# Substitutions in a minibinder against a Celeribacter Hpt domain

The target is an Hpt domain-containing protein from Celeribacter.

Target sequence: MSDPMEDLPYEDRIAHIRLRFVDSLAERFEEIRTALKSAPEEGTRDSHVRTIHRLFHDMAGSAAMLEIEVLESAVRPAVHIAERVDAAQSELTDVEKHELDAIIEQAQAVAVQLKEQFRPT

Starting binder sequence: NLKEEVDKEAKKVFKEMEEEHEKIVKELKKEHPDQNVEEILFESMKGFLDDLAESIDELKKIAKEGQISIKEFVKMLRKAAKMFIEGQKSAFN

A model of the two together, with the target as the first chain:
Amino acid sequence: MSDPMEDLPYEDRIAHIRLRFVDSLAERFEEIRTALKSAPEEGTRDSHVRTIHRLFHDMAGSAAMLEIEVLESAVRPAVHIAERVDAAQSELTDVEKHELDAIIEQAQAVAVQLKEQFRPT
Amino acid sequence: NLKEEVDKEAKKVFKEMEEEHEKIVKELKKEHPDQNVEEILFESMKGFLDDLAESIDELKKIAKEGQISIKEFVKMLRKAAKMFIEGQKSAFN
């Protein structure tokens, strides 16, 4: 049985790939917010910051690959904060947590706009 | 044939990415001998590939059908690989 996507022109197929990625972001942002609000667990505290860094970094990489410049730009500041804290083997301060939460809010607003932009016609 | 050329070029991008990853692991093990550099960077590489695999497979299929050029397909893959490699270099700076 053929894949129904194979019958669509390129623009619709790329829009579907972009929409699937953007639709996945809400769940990933909730993972990050949960990690930001959780106290580090014994034996896993490095993994919280490292996980946050990886999630933001993978979002930026996916956005770059799919050429979604507005999303890449929105997430890139969060990548820089998380990579600095991860590299220092330290914990996020309350200020840094607040900055990351604000970046997530902005990126979620961008994602809402992008869902409309990538909707098939 | 187009399908073979798309597969060849995709494998080239991933091979280059893996080679850069190995260089980064070797350099960081020297600079951070007390850290589990190999495990940290391996899990990052695996996570990157797992997160992007479905999109890459669909883009590769689109390229195999001729709906985008091999050049454009490779450009998209290299953007992701570049971001990944820059992130790994930054994790220990």
């Amino acid at each position: 049985m053929s894949d129904p996507m194979e019958d669509l022109p390129y623009e619709d197929r790329i829009a579907h790939i972009r929409l699937r990625f953007v639709d996945s972001l809400a769940e990933r942002f909730e993972e990050i917010r949960t990690a930001l609000k959780s106290a580090p667990e014994e034996g896993t505290r490095d993994s919280h910051v490292r996980t946050i860094h990886r999630l933001f970094h993978d979002m930026a990489g996916s956005a770059a690959m799919l050429e979604i410049e507005v999303l890449e730009s929105a997430v890139r500041p969060a990548v820089h904060i998380a990579e600095r804290v991860d590299a220092a083997q330290s914990e996020l301060t309350d200020v840094e947590k607040h900055e990351l939460d604000a970046i997530i809010e902005q990126a979620q607003a961008v994602a809402v706009q992008l869902k409309e932009q990538f909707r098939p016609t | 044939n187009l399908k073979e050329e798309v597969d060849k070029e995709a494998k080239k991008v991933f091979k280059e990415m893996e080679e850069e990853h190995e260089k980064i692991v070797k350099e960081l093990k020297k600079e951070h001998p007390d850290q589990n550099v190999e495990e940290i960077l391996f899990e990052s590489m695996k996570g990157f590939l797992d997160d992007l695999a479905e999109s890459i497979d669909e883009l590769k299929k689109i390229a195999k059908e001729g709906q985008i050029s091999i050049k454009e397909f490779v450009k998209m893959l290299r953007k992701a690989a570049k971001m990944f490699i820059e992130g790994q270099k930054s994790a220990f700076n």

All structures and binding effects here are computed predictions, and none has been tested experimentally.

## E65N

What happens when glutamate 65, in the binder's second helix, becomes a shorter, neutral asparagine?

Prediction: E65N scores below the starting design, which remains the baseline. Neither binder has a reliable placement on the target, so contacts cannot explain the loss.

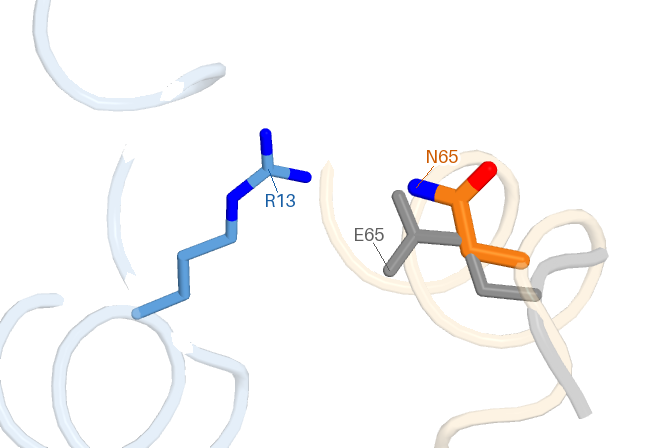
E65N near target R13, with the old binder overlaid on the new pose; close-ups show old side chains in gray, new ones in orange and target residues in blue. Each close-up shows one of several predicted models, with close polar atoms joined by dashes; some don't hold up in repeat predictions, and the text doesn't count them.

## G47N/M76L

How does the binder fare with asparagine replacing glycine in helix 2 and leucine replacing methionine in helix 3?

Prediction: G47N/M76L is predicted to be damaging. The binding arrangement stays uncertain, and either substitution could be responsible.

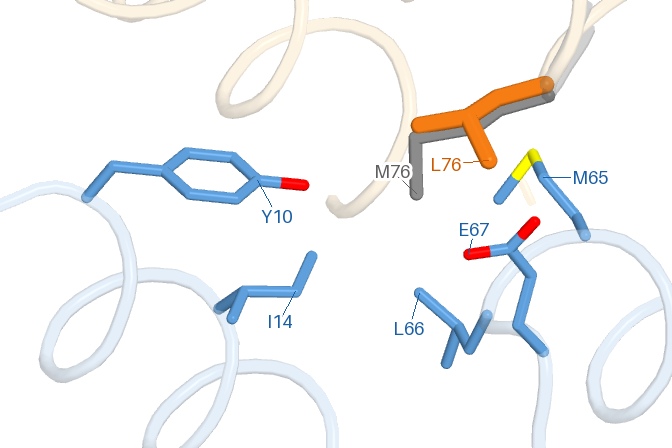
M76L with target Y10, I14, M65, L66 and E67.

## D51K

What does switching binder position 51, in helix 2, from negative to positive do?

Prediction: D51K brings a predicted loss. Without a dependable model of either complex, the cost cannot be traced to a particular charge pair.

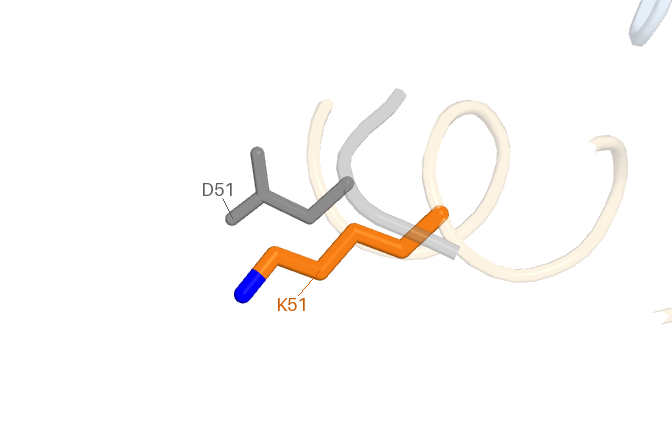
D51K, with the old binder overlaid on the new pose and no target residue near enough to draw.

## E54M/Q67F

What if two polar binder residues, in helix 2 and the following loop, become hydrophobic?

Prediction: E54M/Q67F scores below the baseline. Methionine and phenylalanine offer more nonpolar surface, but where they would meet the target is unresolved.

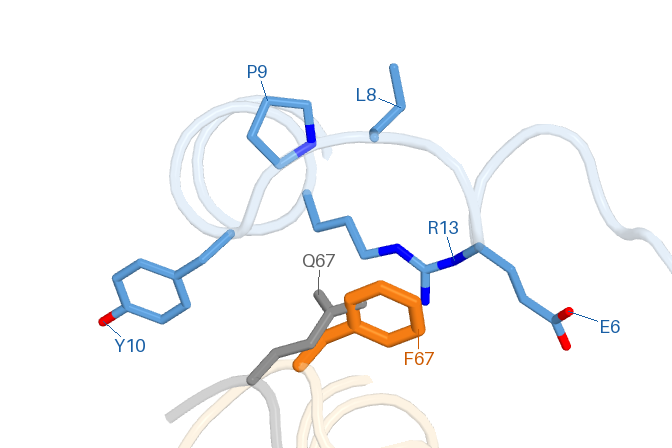
Q67F with target E6, L8, P9, Y10 and R13.

## E43W/L77Y

How do large aromatic side chains in binder helices 2 and 3 affect the design?

Prediction: E43W/L77Y is predicted to be damaging. The binder still has no well-defined position on the target, leaving the cause unclear.

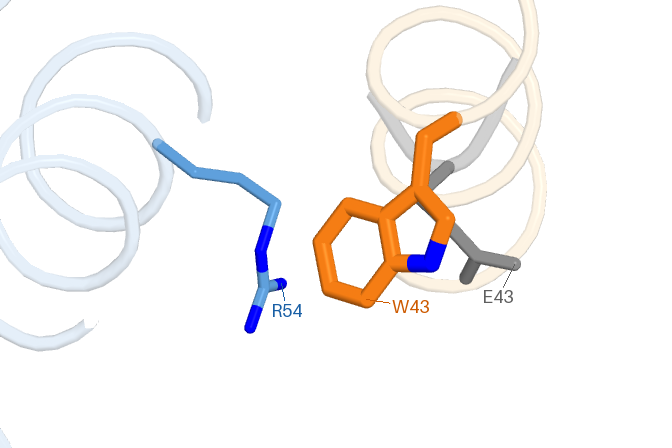
E43W with target R54.

## I62Q/Q67D

What follows from a polar glutamine in binder helix 2 and a negative aspartate in the adjoining loop?

Prediction: I62Q/Q67D gives a predicted loss, and the starting design remains the baseline. The modeled complex is too uncertain to supply a reason.

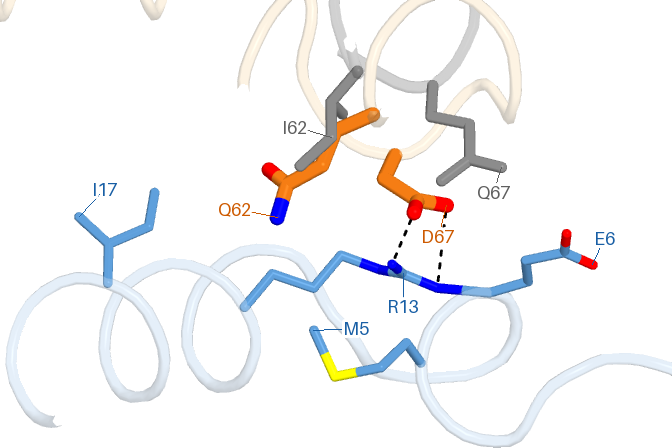
I62Q/Q67D with target M5, E6, R13 and I17, the old binder overlaid on the new pose.

## I68L

What happens when isoleucine 68, in the same binder loop, becomes its isomer leucine?

Prediction: I68L produces a large predicted gain and becomes the baseline. The binder now adopts a well-defined placement, with its L68 resting against target Y10.

Leucine branches one carbon farther from the backbone than isoleucine does. That shape may suit the loop or the tyrosine ring better, though the old isoleucine has no reliable contacts for comparison.

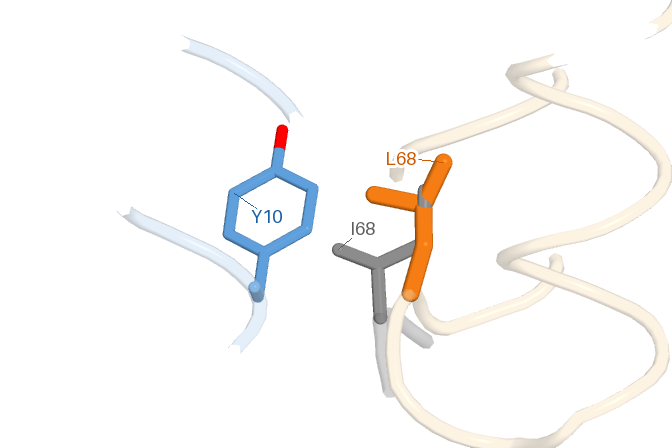
I68L with target Y10.

## E72K/M83V

How does binder helix 3 respond to a charge reversal paired with a smaller hydrophobic residue?

Prediction: E72K/M83V is predicted to be advantageous, and both substitutions are carried forward. Binder E72 sits near the similarly negative target E67, whereas K72 forms a salt bridge with it, plausibly turning repulsion into attraction.

Binder V83 keeps methionine's backbone hydrogen bond to target H57 and its packing against target A60 and G61, while adding packing against H57. Either substitution, or both, could account for the gain.

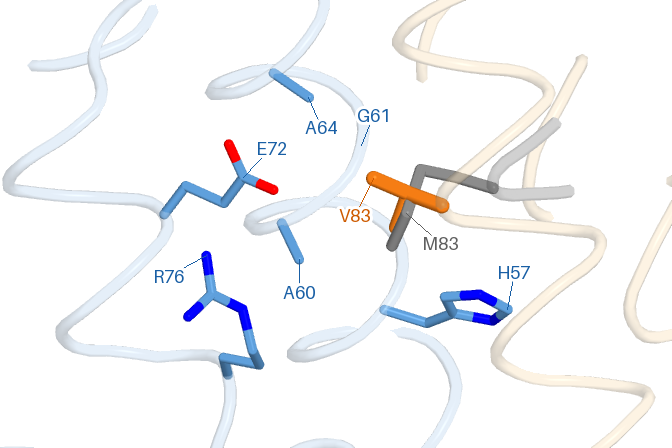
M83V with target H57, A60, G61, A64, E72 and R76.

## Q67W

What does tryptophan do in place of the binder's loop glutamine?

Prediction: Q67W scores far below the baseline. Binder Q67 hydrogen-bonds to target R13 and the backbone of target L8; tryptophan trades these bonds for packing against target M5 and P9. Binder K61 also loses its salt bridges to target D3 and E6, along with its packing on E6. The bulky ring appears to disrupt a polar network that extends beyond its own position.

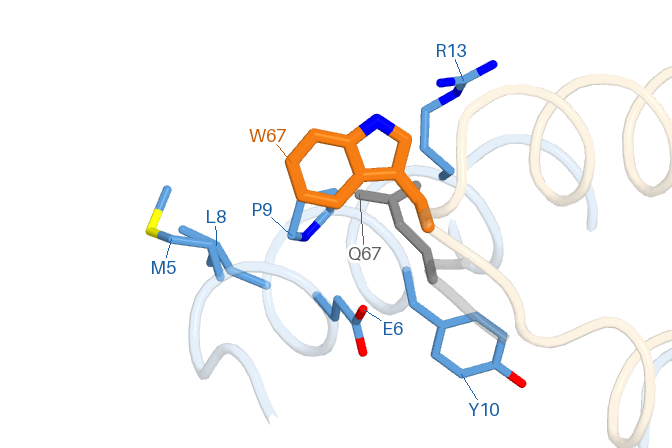
Q67W with target M5, E6, L8, P9, Y10 and R13.

## S44D/D51L

What if binder helix 2 takes an aspartate at 44 and exchanges the one at 51 for leucine?

Prediction: S44D/D51L scores above the baseline and replaces it. Binder S44 has no consistent target contact, while D44 forms salt bridges with target R50 and R54 and packs against R54.

Binder D51 gives up its own bridge to target R54, and L51 instead lies against target R28 and D58. The pair may benefit from keeping R54 engaged while removing a negative charge near D58, but the two contributions are not separated.

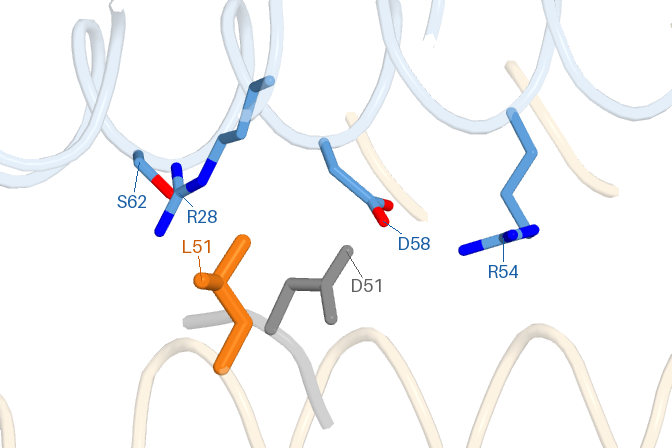
D51L with target R28, R54, D58 and S62.

## G47S/L51D

What happens when glycine 47 in binder helix 2 becomes serine and position 51 returns to aspartate?

Prediction: G47S/L51D yields a large predicted gain and sets a new baseline. Where glycine has no lasting partner, binder S47 hydrogen-bonds to target D58. In place of leucine's packing alone, binder D51 forms a salt bridge with target R28 and a hydrogen bond with target S62, although it presses against the negative D58.

Elsewhere, binder E43 gains a bridge to target R50, binder K79 packs against target E67, and binder F48 shifts from target D58 to H57. Binder D44 lets go of target R54. Since both removing and restoring D51 accompany gains, its value probably depends on its neighbors.

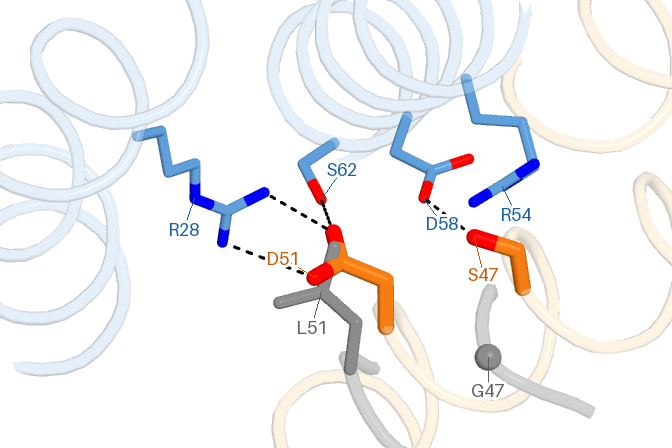
G47S/L51D with target R28, R54, D58 and S62.

## S47D/V83S

How does the binder fare with aspartate at 47 in helix 2 and a small, polar serine at 83 in helix 3?

Prediction: S47D/V83S is predicted to be damaging. Binder position 47 exchanges its hydrogen bond to target D58 for a salt bridge with target R54. Binder S83 adds hydrogen bonding to target H57 but lacks valine's packing against H57, A60 and G61.

Binder F48 also loses target H57 and G61, and binder E43 loses target R50, although binder D44 regains R54. The new polar contacts may not repay the lost packing.

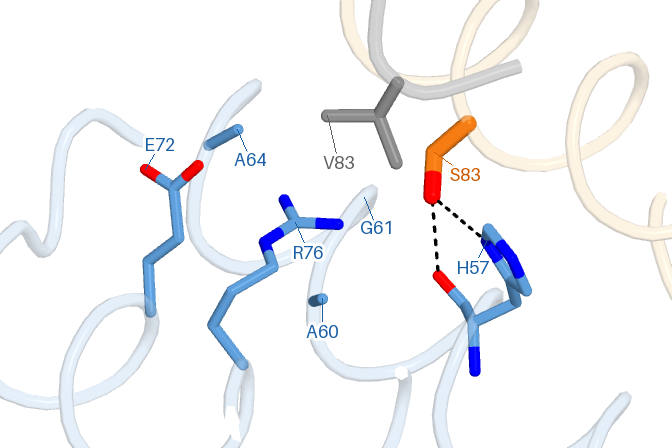
V83S with target H57, A60, G61, A64, E72 and R76.

## L52M/V83E

What do a flexible methionine in binder helix 2 and a charged glutamate at 83 do together?

Prediction: L52M/V83E scores below the baseline. Binder M52 touches target S62 and M65, just as leucine does. Binder E83 retains valine's packing partners, hydrogen-bonds to target H57 and adds a salt bridge with target R76, but loses the backbone hydrogen bond.

Binder E43, S47 and F48 lose their respective contacts with target R50, D58 and H57, while binder D44 regains target R54. This rearrangement may outweigh the added bridges.

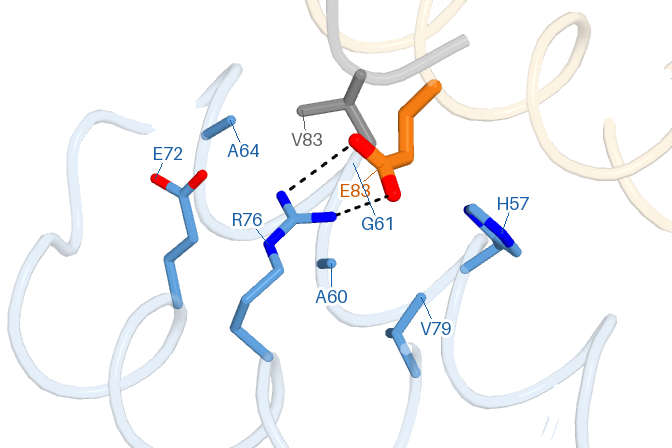
V83E with target H57, A60, G61, A64, E72, R76 and V79.

## H21Y/V83F

What if the binder carries tyrosine at 21 in helix 1 and phenylalanine at 83?

Prediction: H21Y/V83F is predicted to be tolerated, scoring about level with the baseline, which stays in place. Neither residue at binder position 21 consistently reaches the target. Binder F83 loses the backbone hydrogen bond but still covers target H57, A60 and G61, suggesting that this patch can accommodate a larger hydrophobic group.

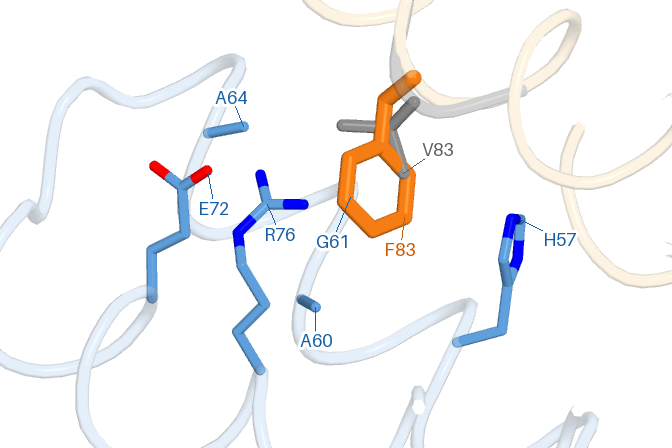
V83F with target H57, A60, G61, A64, E72 and R76.

## L68P/A91S

How do proline at binder loop position 68 and serine in the binder's tail affect the design?

Prediction: L68P/A91S brings a large predicted loss. In the baseline, binder L68 meets target Y10, and the backbone of binder A91 hydrogen-bonds to target R45; the variant can no longer be placed reliably. Proline's rigid ring may distort the loop, though A91S could share the responsibility.

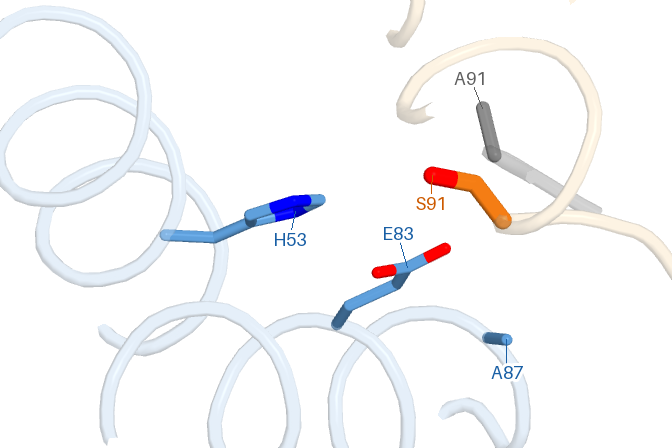
A91S with target H53, E83 and A87.

## V83H

What does histidine, a polar aromatic residue, do at binder position 83?

Prediction: V83H scores below the baseline. Binder H83 keeps the backbone hydrogen bond to target H57 and the packing on A60 and G61, and adds a hydrogen bond to target E72, but no longer packs against H57.

Binder E43, S47 and F48 again lose target R50, D58 and H57 as binder D44 regains R54. With only one substitution involved, this suggests that position 83 influences how helix 2 sits.

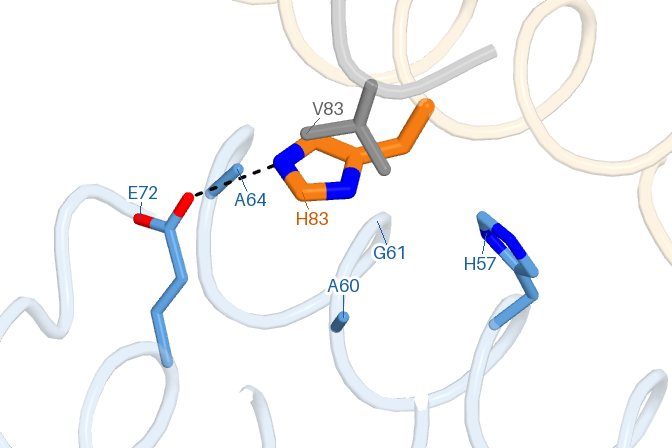
V83H with target H57, A60, G61, A64 and E72.

## S44D/G47S/I68L/E72K/M83V

The best design overall is the baseline established by G47S/L51D. It carries these five substitutions and scores far above the start, with a confidently modeled interface.

Final binder sequence: NLKEEVDKEAKKVFKEMEEEHEKIVKELKKEHPDQNVEEILFEDMKSFLDDLAESIDELKKIAKEGQLSIKKFVKMLRKAAKVFIEGQKSAFN

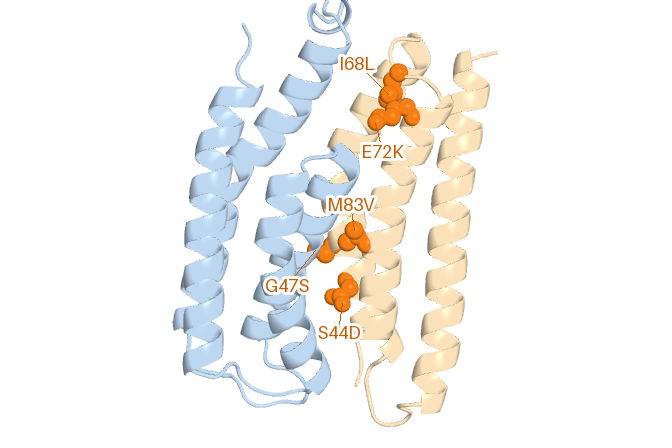
The whole final complex, with the target in pale blue, the binder in pale orange and side chains that differ from the start as orange spheres.

What does this target want from a binder? In the loop after helix 2, the predictions favor leucine at 68 against target Y10 and glutamine at 67 for hydrogen bonds to target L8 and R13.

Along binder helix 2, they favor acidic residues facing target arginines: E43 and D44 at R50, D51 at R28, and E54 and E58 at R20. A small hydrogen-bond donor, binder S47, complements target D58. Hydrophobic binder residues L52, I56 and L59 join M76 and A80 around target M65, though their roles are not individually tested.

On binder helix 3, the predictions favor lysines at 72 and 79 beside target E67, and a hydrophobic residue at 83, valine or phenylalanine, over target H57, A60 and G61. They disfavor tryptophan at binder position 67 and histidine at 83 and, on the weaker evidence of paired substitutions, proline at 68 and serine or glutamate at 83. An extra hydrogen bond or salt bridge is no assurance of a predicted gain when existing contacts are lost along with it.